# Editing a minibinder against a helix-turn-helix DNA binding domain protein

Target sequence: MLRDLIQHAGGLGAGVHFAPIHDEPDLLGYFLPNRRIIVVKLGLTSAQSRWVLAHECGHAFYHHRCSGMSANDAAERQANAYAARLLIDPREYARLEAINPDQHWLADEFGISVDGIFAYEAYCLTRLRGVTYTDARMGINQWAHRSVPA

Starting minibinder, 66 residues: MSEKAKRRIKVLIKRMPMAVELIEFLFDRLVSGDGEYAEEIIESMEGAAKNLRENAEELEQVLKNA

Here is the predicted structure of the unmutated complex.
């Protein structure tokens, strides 16, 4: 729920504001590291708002200090992994993926953007399928190892 | 009713309260604010209401076809 994410951001020491973003029409949100303010664009759906807010919480959690110029792919990967971990329960993912591994079907079951499933599978879950010992189905060690950033 | 239809109903029922929550959040901001971004807030509420209506229409369609 959106209220729970706003409370989560507060626990990270970040304020949350919903505001228009006029200068960059494709920008859906951002984090101001010096002020520790998360801005979420007005006009997003609830699913988009949750995804954007969770992503910006990732920047707040890791104390990312650069945006734009650094174009830091590692910081964006960390923020996406954080957001996916926050929104996707590993136990529920494992249960649902065993029923149907289709990413769009999984996104519908979680009520999130498919981008959240892409991020979870890329950064929170090791894809070692092809052997009996895939982390998603045979054990939780790699999920626990990947899904809990301190 | 089919398992596919049952799952779709569960998804829609989970989504509709989230749209309501967003509308309530935006309404509270509109009422407690100084009129800052009032037009944008109203437009965002209208978009959320449209999404909620679309979910309800899909739910009706799934129930008709069950």

The site on this helix-turn-helix protein comprised its N-terminal residues Met1, Leu2, Arg3 and Ile6, the stretch from His17 to Pro20, a loop and helix between Leu42 and Arg50, and an acidic patch around Asp108 and Glu109. All structures and binding outcomes here came from computation, and none was measured.

## Candidate 1

Changing binder methionine 18 to glutamine gave a predicted gain over the starting design, which could not be placed reliably on the target. Gln18, in the binder's first helix, hydrogen-bonded to target Arg50 and, through the backbone, to Ser46. A polar amide plausibly suited the charged surroundings better than methionine. The edit was kept.

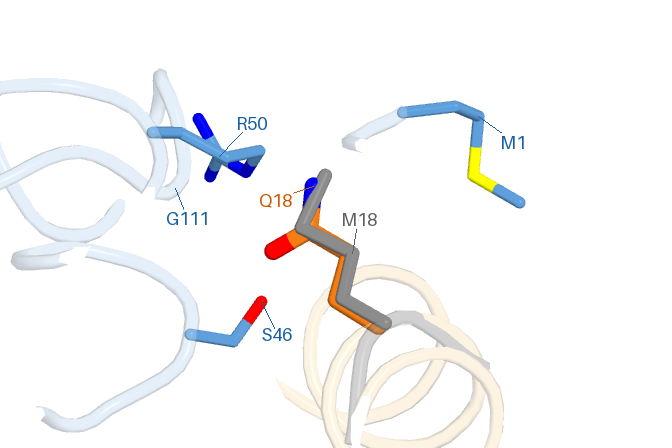
Methionine 18 to glutamine near target Met1, Ser46 and Arg50, with the old side chain gray, the new one orange and target residues blue. The close-ups each come from a single predicted structure, whose polar contacts are dashed; the text follows the consensus of the predictions, so the two can differ.

## Candidate 2

Arginine 29 to glutamine made the modelled interaction much stronger. Both residues hydrogen-bonded to the backbone of target Phe18, but glutamine also rested against target His17 and Phe18. Binder Leu22 and Leu26 now reached that phenylalanine too, suggesting that the shorter, neutral side chain let the helix settle closer. This edit was carried forward.

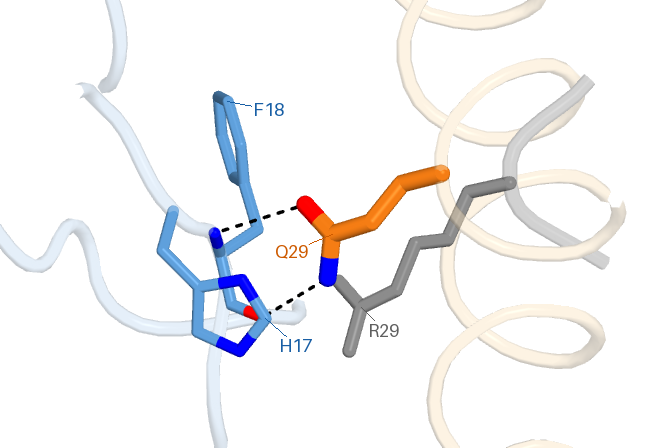
Arginine 29 to glutamine beside target His17 and Phe18.

## Candidate 3

Lysine 14 to histidine with tyrosine 37 to leucine caused a large predicted loss, and both were dropped. In the binder's loop, Leu37 preserved contact with target Ala19 and Pro20. His14, however, lost lysine's hydrogen bond to the target Glu109 backbone, perhaps for lack of reach. Neither edit was tested alone.

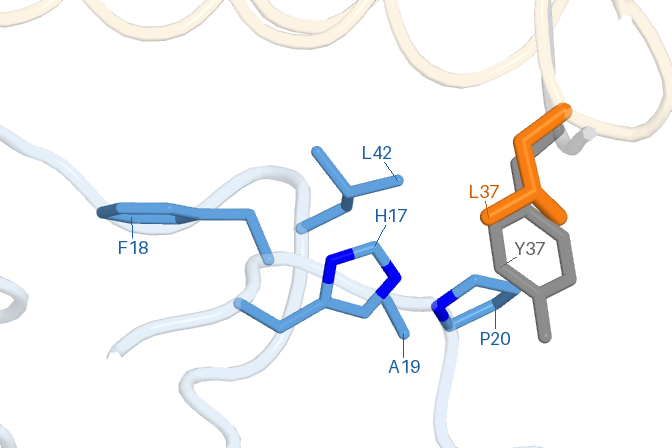
Tyrosine 37 to leucine near target Ala19, Pro20 and Leu42.

## Candidate 4

This candidate combined lysine 14 to histidine, glutamine 18 to glutamate, phenylalanine 25 to tyrosine and glutamine 29 to arginine. Predicted binding was sharply reduced. Glu18 formed a salt bridge with target Arg50, but His14 again made no lasting contact, and the packing gained around target Phe18 in candidate 2 disappeared. Those losses probably outweighed the new charge pair. The set was discarded.

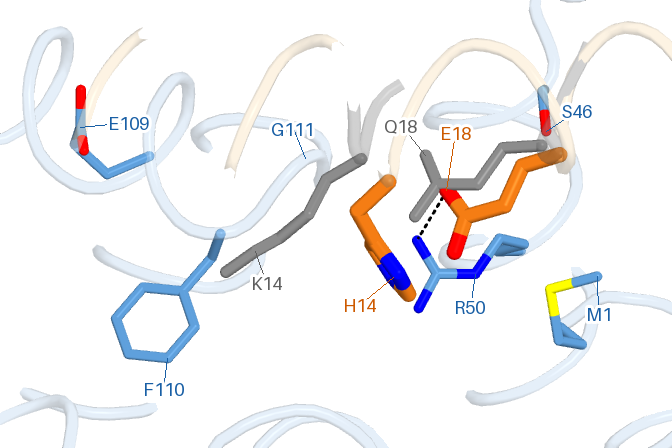
Glutamine 18 to glutamate and lysine 14 to histidine, with target Ser46, Arg50 and Glu109.

## Candidate 5

Valine 11 to isoleucine left predicted binding essentially unchanged and was not kept. The larger side chain only grazed target Asp108 and Glu109, where valine had sat snugly. Binder Arg8 lost its salt bridge to target Asp108, while binder Arg7 gained a possibly compensating hydrogen bond to the target Trp105 backbone.

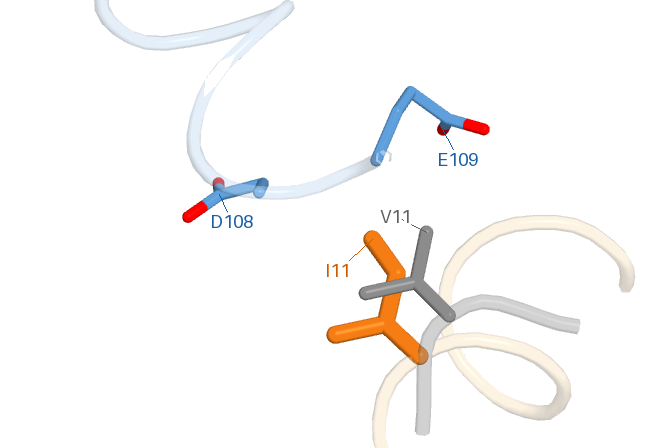
Valine 11 to isoleucine beside target Asp108 and Glu109.

## Candidate 6

Phenylalanine 25 to tyrosine plus leucine 26 to phenylalanine was expected to reduce affinity greatly. Both original residues had touched target Phe18, and Phe25 also met target Ile6. The edited binder had no dependable placement, so crowding of this hydrophobic patch was only a possible explanation. Neither edit was retained.

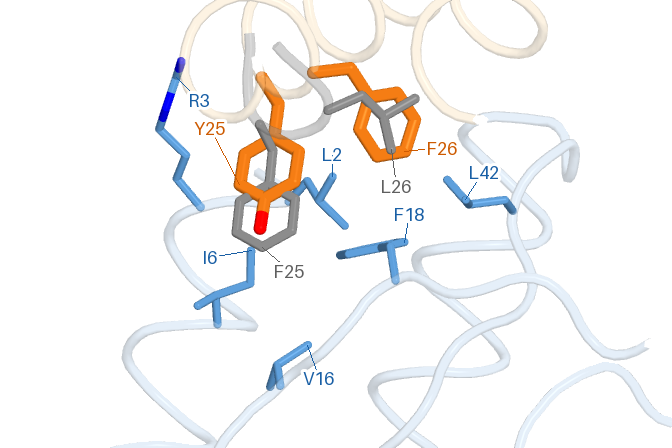
Phenylalanine 25 to tyrosine and leucine 26 to phenylalanine near target Ile6, Phe18 and Leu42.

## Candidate 7

With glutamate 21 to isoleucine and serine 44 to leucine, the modelled interaction became far weaker and the binder's position uncertain. Glu21 had paired with target Arg3 and hydrogen-bonded to the Leu2 backbone. Ser44, in the binder's second helix, had bonded to the target Gly43 backbone. Hydrocarbon side chains cannot make such bonds, which likely explained the loss. The pair was dropped.

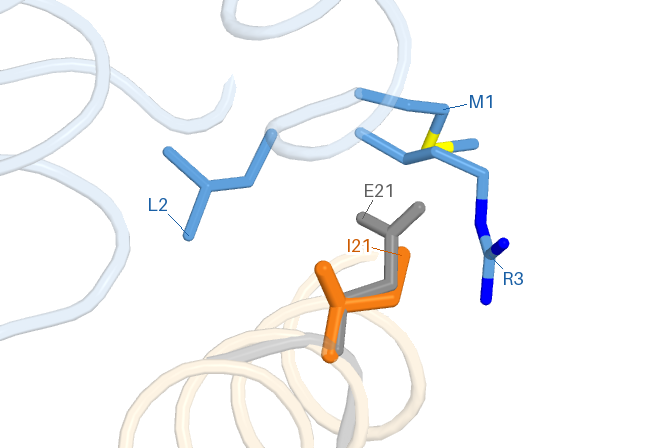
Glutamate 21 to isoleucine beside target Met1, Leu2 and Arg3.

## Candidate 8

Arginine 15 to leucine produced a predicted loss and was rejected. A glancing contact with target Asp108 became one with Gly111, and binder Gln18 lost its backbone hydrogen bond to target Ser46. A nonpolar side chain may have been poorly matched to this acidic patch.

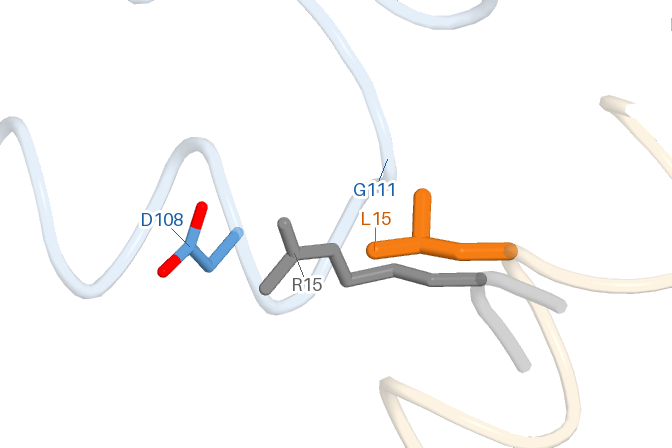
Arginine 15 to leucine near target Asp108 and Gly111.

## Candidate 9

Together, lysine 14 to leucine, arginine 15 to tryptophan, leucine 22 to isoleucine and phenylalanine 25 to leucine reduced predicted binding. Trp15 leaned on target Asp108, and Leu25 reached target Leu2 and Arg3. However, binder positions 22 and 25 both left target Phe18, and polar links to target Ser46, Asp108 and Glu109 vanished. No single edit could be blamed, and none was kept.

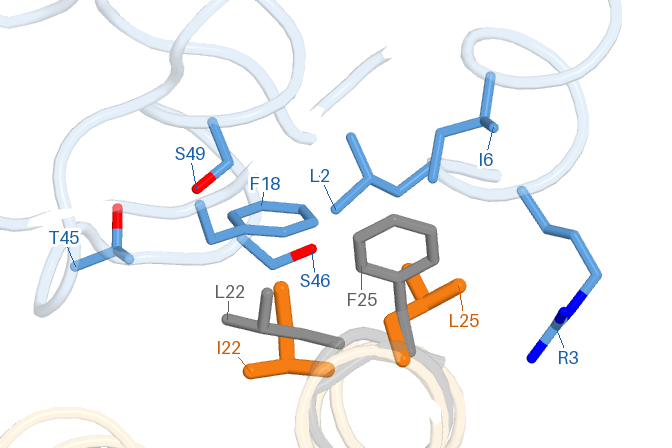
Leucine 22 to isoleucine and phenylalanine 25 to leucine among target Leu2, Ile6, Phe18 and Ser46.

## Candidate 10

Valine 11 to phenylalanine with glutamate 40 to alanine weakened the modelled interaction. Phe11 kept contact with target Asp108 but not Glu109, and binder Arg8 lost its salt bridge. Ala40 merely brushed target Pro20 and Leu42, whereas glutamate had lain against the proline. Looser packing at either position could have contributed. Both edits were set aside.

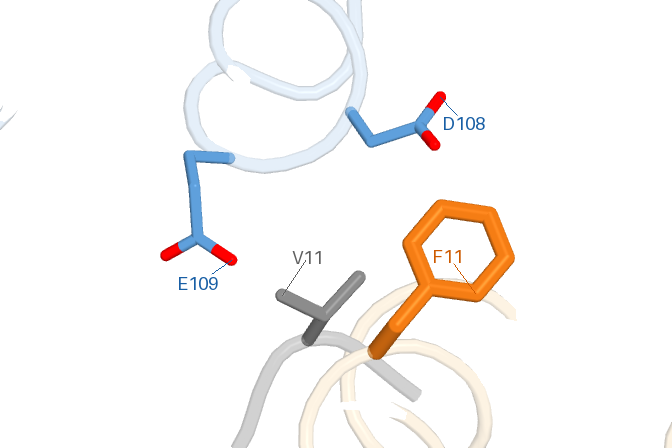
Valine 11 to phenylalanine beside target Asp108 and Glu109.

## Candidate 11

Arginine 7 to methionine and leucine 26 to phenylalanine brought a large predicted loss and were discarded. Met7 settled against target Ile99 and Trp105, and Phe26 added target Leu42. Yet binder Val11, Gln18 and Leu22 lost links to target Glu109, Ser46 and Phe18, respectively. As in candidate 6, bulk at position 26 was a suspect, though never isolated.

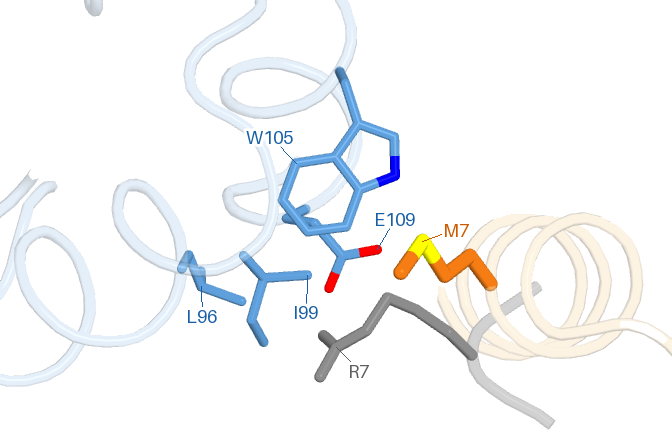
Arginine 7 to methionine near target Ile99, Trp105 and Glu109.

## Candidate 12

Glutamate 21 to aspartate plus leucine 22 to glutamate was expected to reduce affinity. The shorter Asp21 retained the salt bridge to target Arg3 but missed the Leu2 backbone. Glu22 lost contact with target Phe18 and Ser46, possibly because a charge was unwelcome in that partly hydrophobic space. Candidate 2 remained the best design so far.

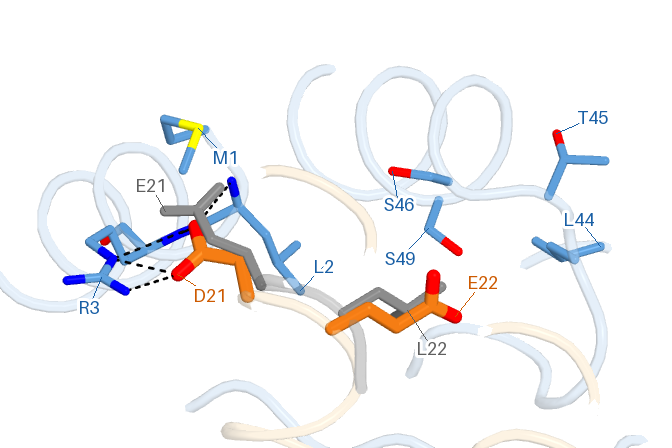
Glutamate 21 to aspartate and leucine 22 to glutamate, with target Leu2, Arg3 and Ser46.

## Candidate 13

Arginine 15 to histidine with phenylalanine 25 to isoleucine improved predicted binding. Where arginine had only skimmed target Asp108, His15 bonded to its backbone and also touched target Gly111. Ile25 added target Leu2 and Arg3 to the existing Ile6 and Phe18 contacts, and binder Asp28 replaced Glu21 as the salt-bridge partner of target Arg3. Either edit could have tightened the fit, and both were carried forward.

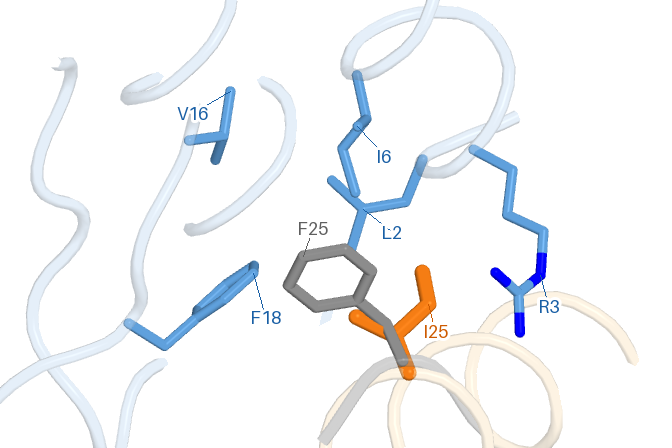
Phenylalanine 25 to isoleucine among target Leu2, Arg3, Ile6 and Phe18.

## Candidate 14

Leucine 22 to phenylalanine made no appreciable difference to predicted binding. Leucine had by now rested only on target Ser46, while the ring also reached Leu2, Phe18, Thr45 and Ser49. The contacts did not explain why this wider footprint brought no benefit. Candidate 13 stayed in place.

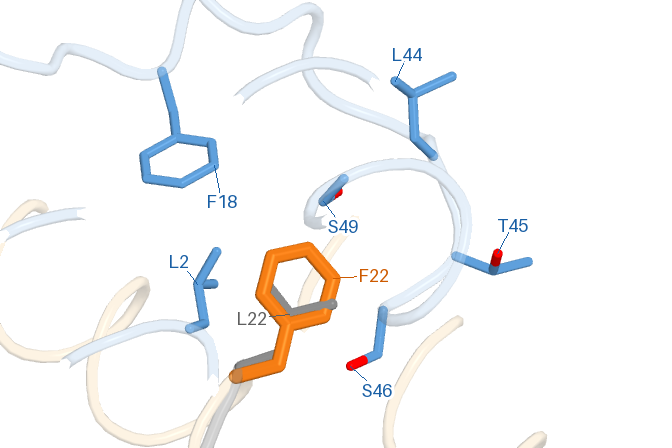
Leucine 22 to phenylalanine among target Leu2, Phe18, Ser46 and Ser49.

## Candidate 15

After glutamate 40 to alanine, the modelled interaction was about as strong as before. Alanine gave up target Pro20 for a faint contact with Leu42, and binder Gln18 lost a hydrogen bond to target Arg50. This tolerance pointed toward Phe11 as the problem in candidate 10, although the parent design differed. The edit was not adopted.

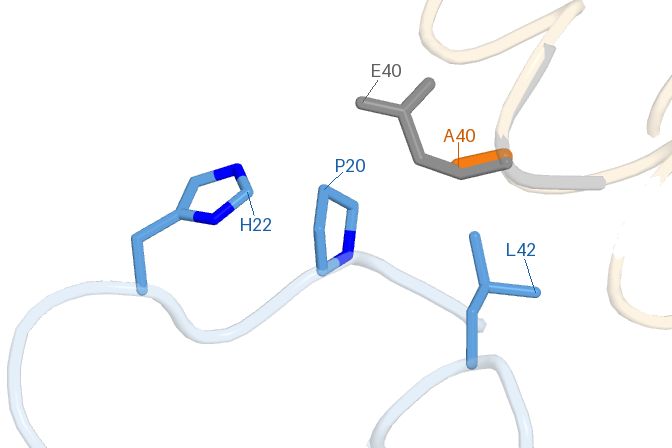
Glutamate 40 to alanine near target Pro20, His22 and Leu42.

## Candidate 16

Tyrosine 37 to lysine led to a large predicted loss and was dropped. Lysine still touched target Pro20 but no longer Ala19, and a new hydrogen bond from binder Glu40 to target His22 did not compensate. A flexible, charged chain probably covered this nonpolar surface less well than a ring.

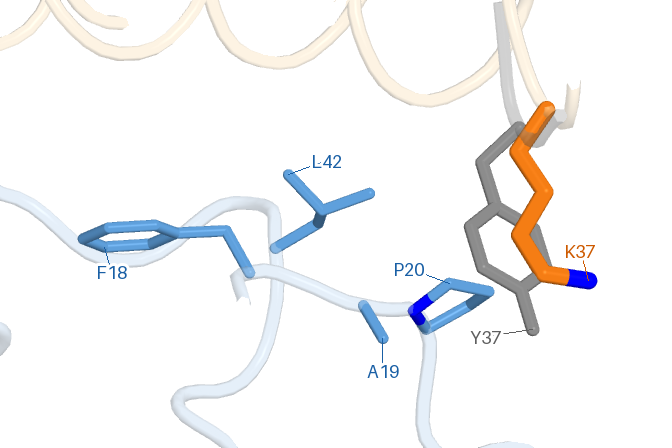
Tyrosine 37 to lysine beside target Ala19 and Pro20.

## Candidate 17

This candidate combined proline 17 to valine, leucine 22 to phenylalanine, tyrosine 37 to phenylalanine and glutamate 60 to lysine. The set was expected to enhance affinity and was kept. Phe22 nestled among target Leu2, Phe18, Ser46 and Ser49, while Phe37 still covered target Ala19 and Pro20. Val17 lightly touched target Met1, and Lys60 stayed off the interface. Binder Gln18 lost its backbone bond to target Ser46, which evidently was dispensable. Removing a helical proline may have helped, since Phe22 alone had been neutral, but that edit was not isolated.

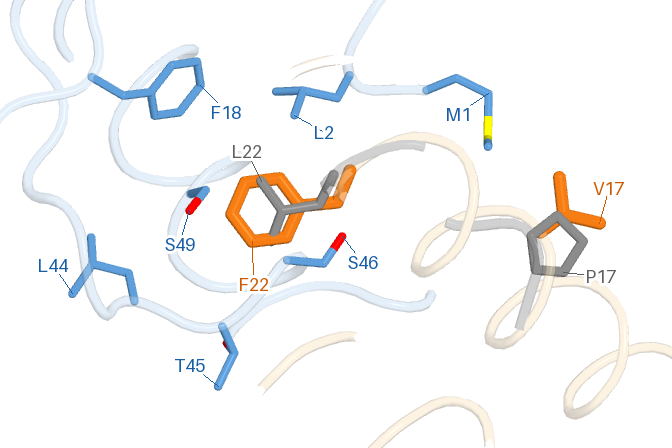
Leucine 22 to phenylalanine and proline 17 to valine, with target Met1, Leu2, Phe18 and Ser46.

## Candidate 18

Glutamine 18 to proline and glutamate 21 to isoleucine greatly reduced predicted binding. Ile21 touched only target Met1, giving up hydrogen bonds to the Leu2 and Arg3 backbone. Pro18 kept contact with target Met1 and Arg50 and restored the Ser46 bond, but may have strained the binder's helix. Both edits were rejected.

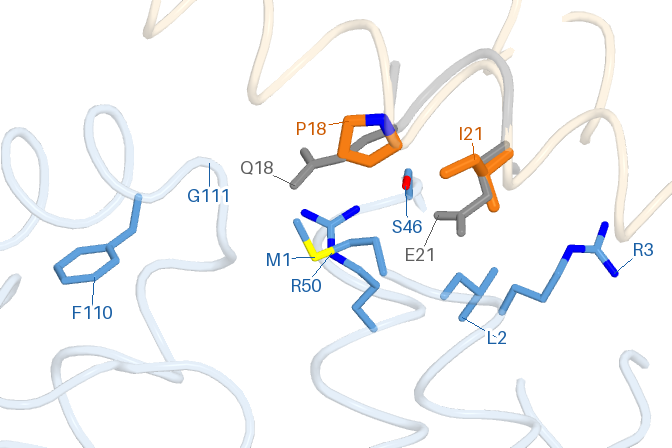
Glutamine 18 to proline and glutamate 21 to isoleucine near target Met1, Leu2, Arg3 and Arg50.

## Candidate 19

Arginine 7 to glutamine, glutamine 18 to glutamate, glutamine 29 to asparagine and phenylalanine 37 to methionine made the modelled interaction much weaker. Gln7 bonded to target Arg95 and Glu109, Glu18 paired with target Arg50, and Met37 preserved the loop's contacts. However, the shorter Asn29 lost the bond to the target Phe18 backbone, and binder Lys10 approached the similarly charged target Arg95. Either could have outweighed the additions. None of the edits was kept.

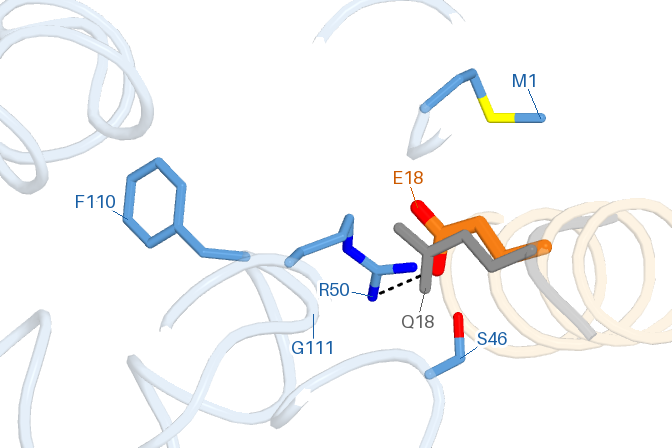
Glutamine 18 to glutamate near target Met1, Ser46 and Arg50.

## The final design and what the target favored

Candidate 17 was the best overall, with a large predicted gain over the start. It carried its own edits and those of candidates 1, 2 and 13.

Final sequence: MSEKAKRRIKVLIKHMVQAVEFIEILFDQLVSGDGEFAEEIIESMEGAAKNLRENAEELKQVLKNA

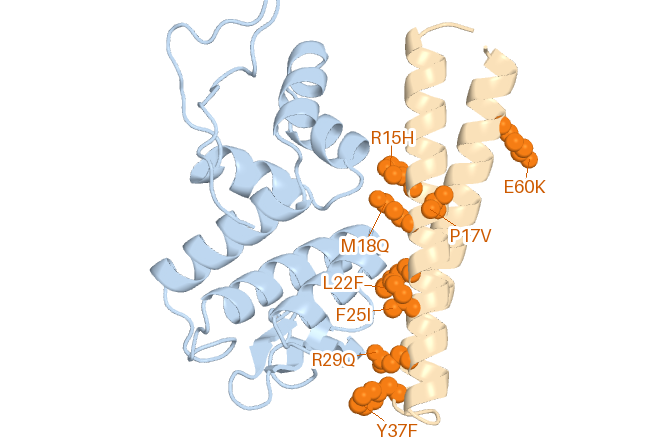
The final complex, with the target pale blue, the binder pale orange and side chains that differ from the start as orange spheres.

The predictions favored a first helix whose polar side chains could reach the target's backbone: Gln29 to target Phe18, Glu21 to target Leu2 and Arg3, and Lys14 and His15 to target residues 108 to 110. Glutamine was preferred to methionine at binder position 18, beside target Arg50. Binder Arg8 and Asp28 supplied opposite charges for target Asp108 and Arg3.

They also favored hydrophobic residues at binder positions 22, 25 and 26 around target Leu2, Ile6 and Phe18, a compact one at position 11, and an aromatic ring at position 37 over target Ala19 and Pro20. The second helix added Ile41 and Ser44 against target Leu42 and Gly43, while binder position 40 tolerated alanine.

The clearest predicted liabilities were lysine at binder position 37 and leucine at 15. Combined edits also argued, less directly, against shortening residues 21 or 29, making 21 nonpolar, charging 22, enlarging 26 or replacing Lys14.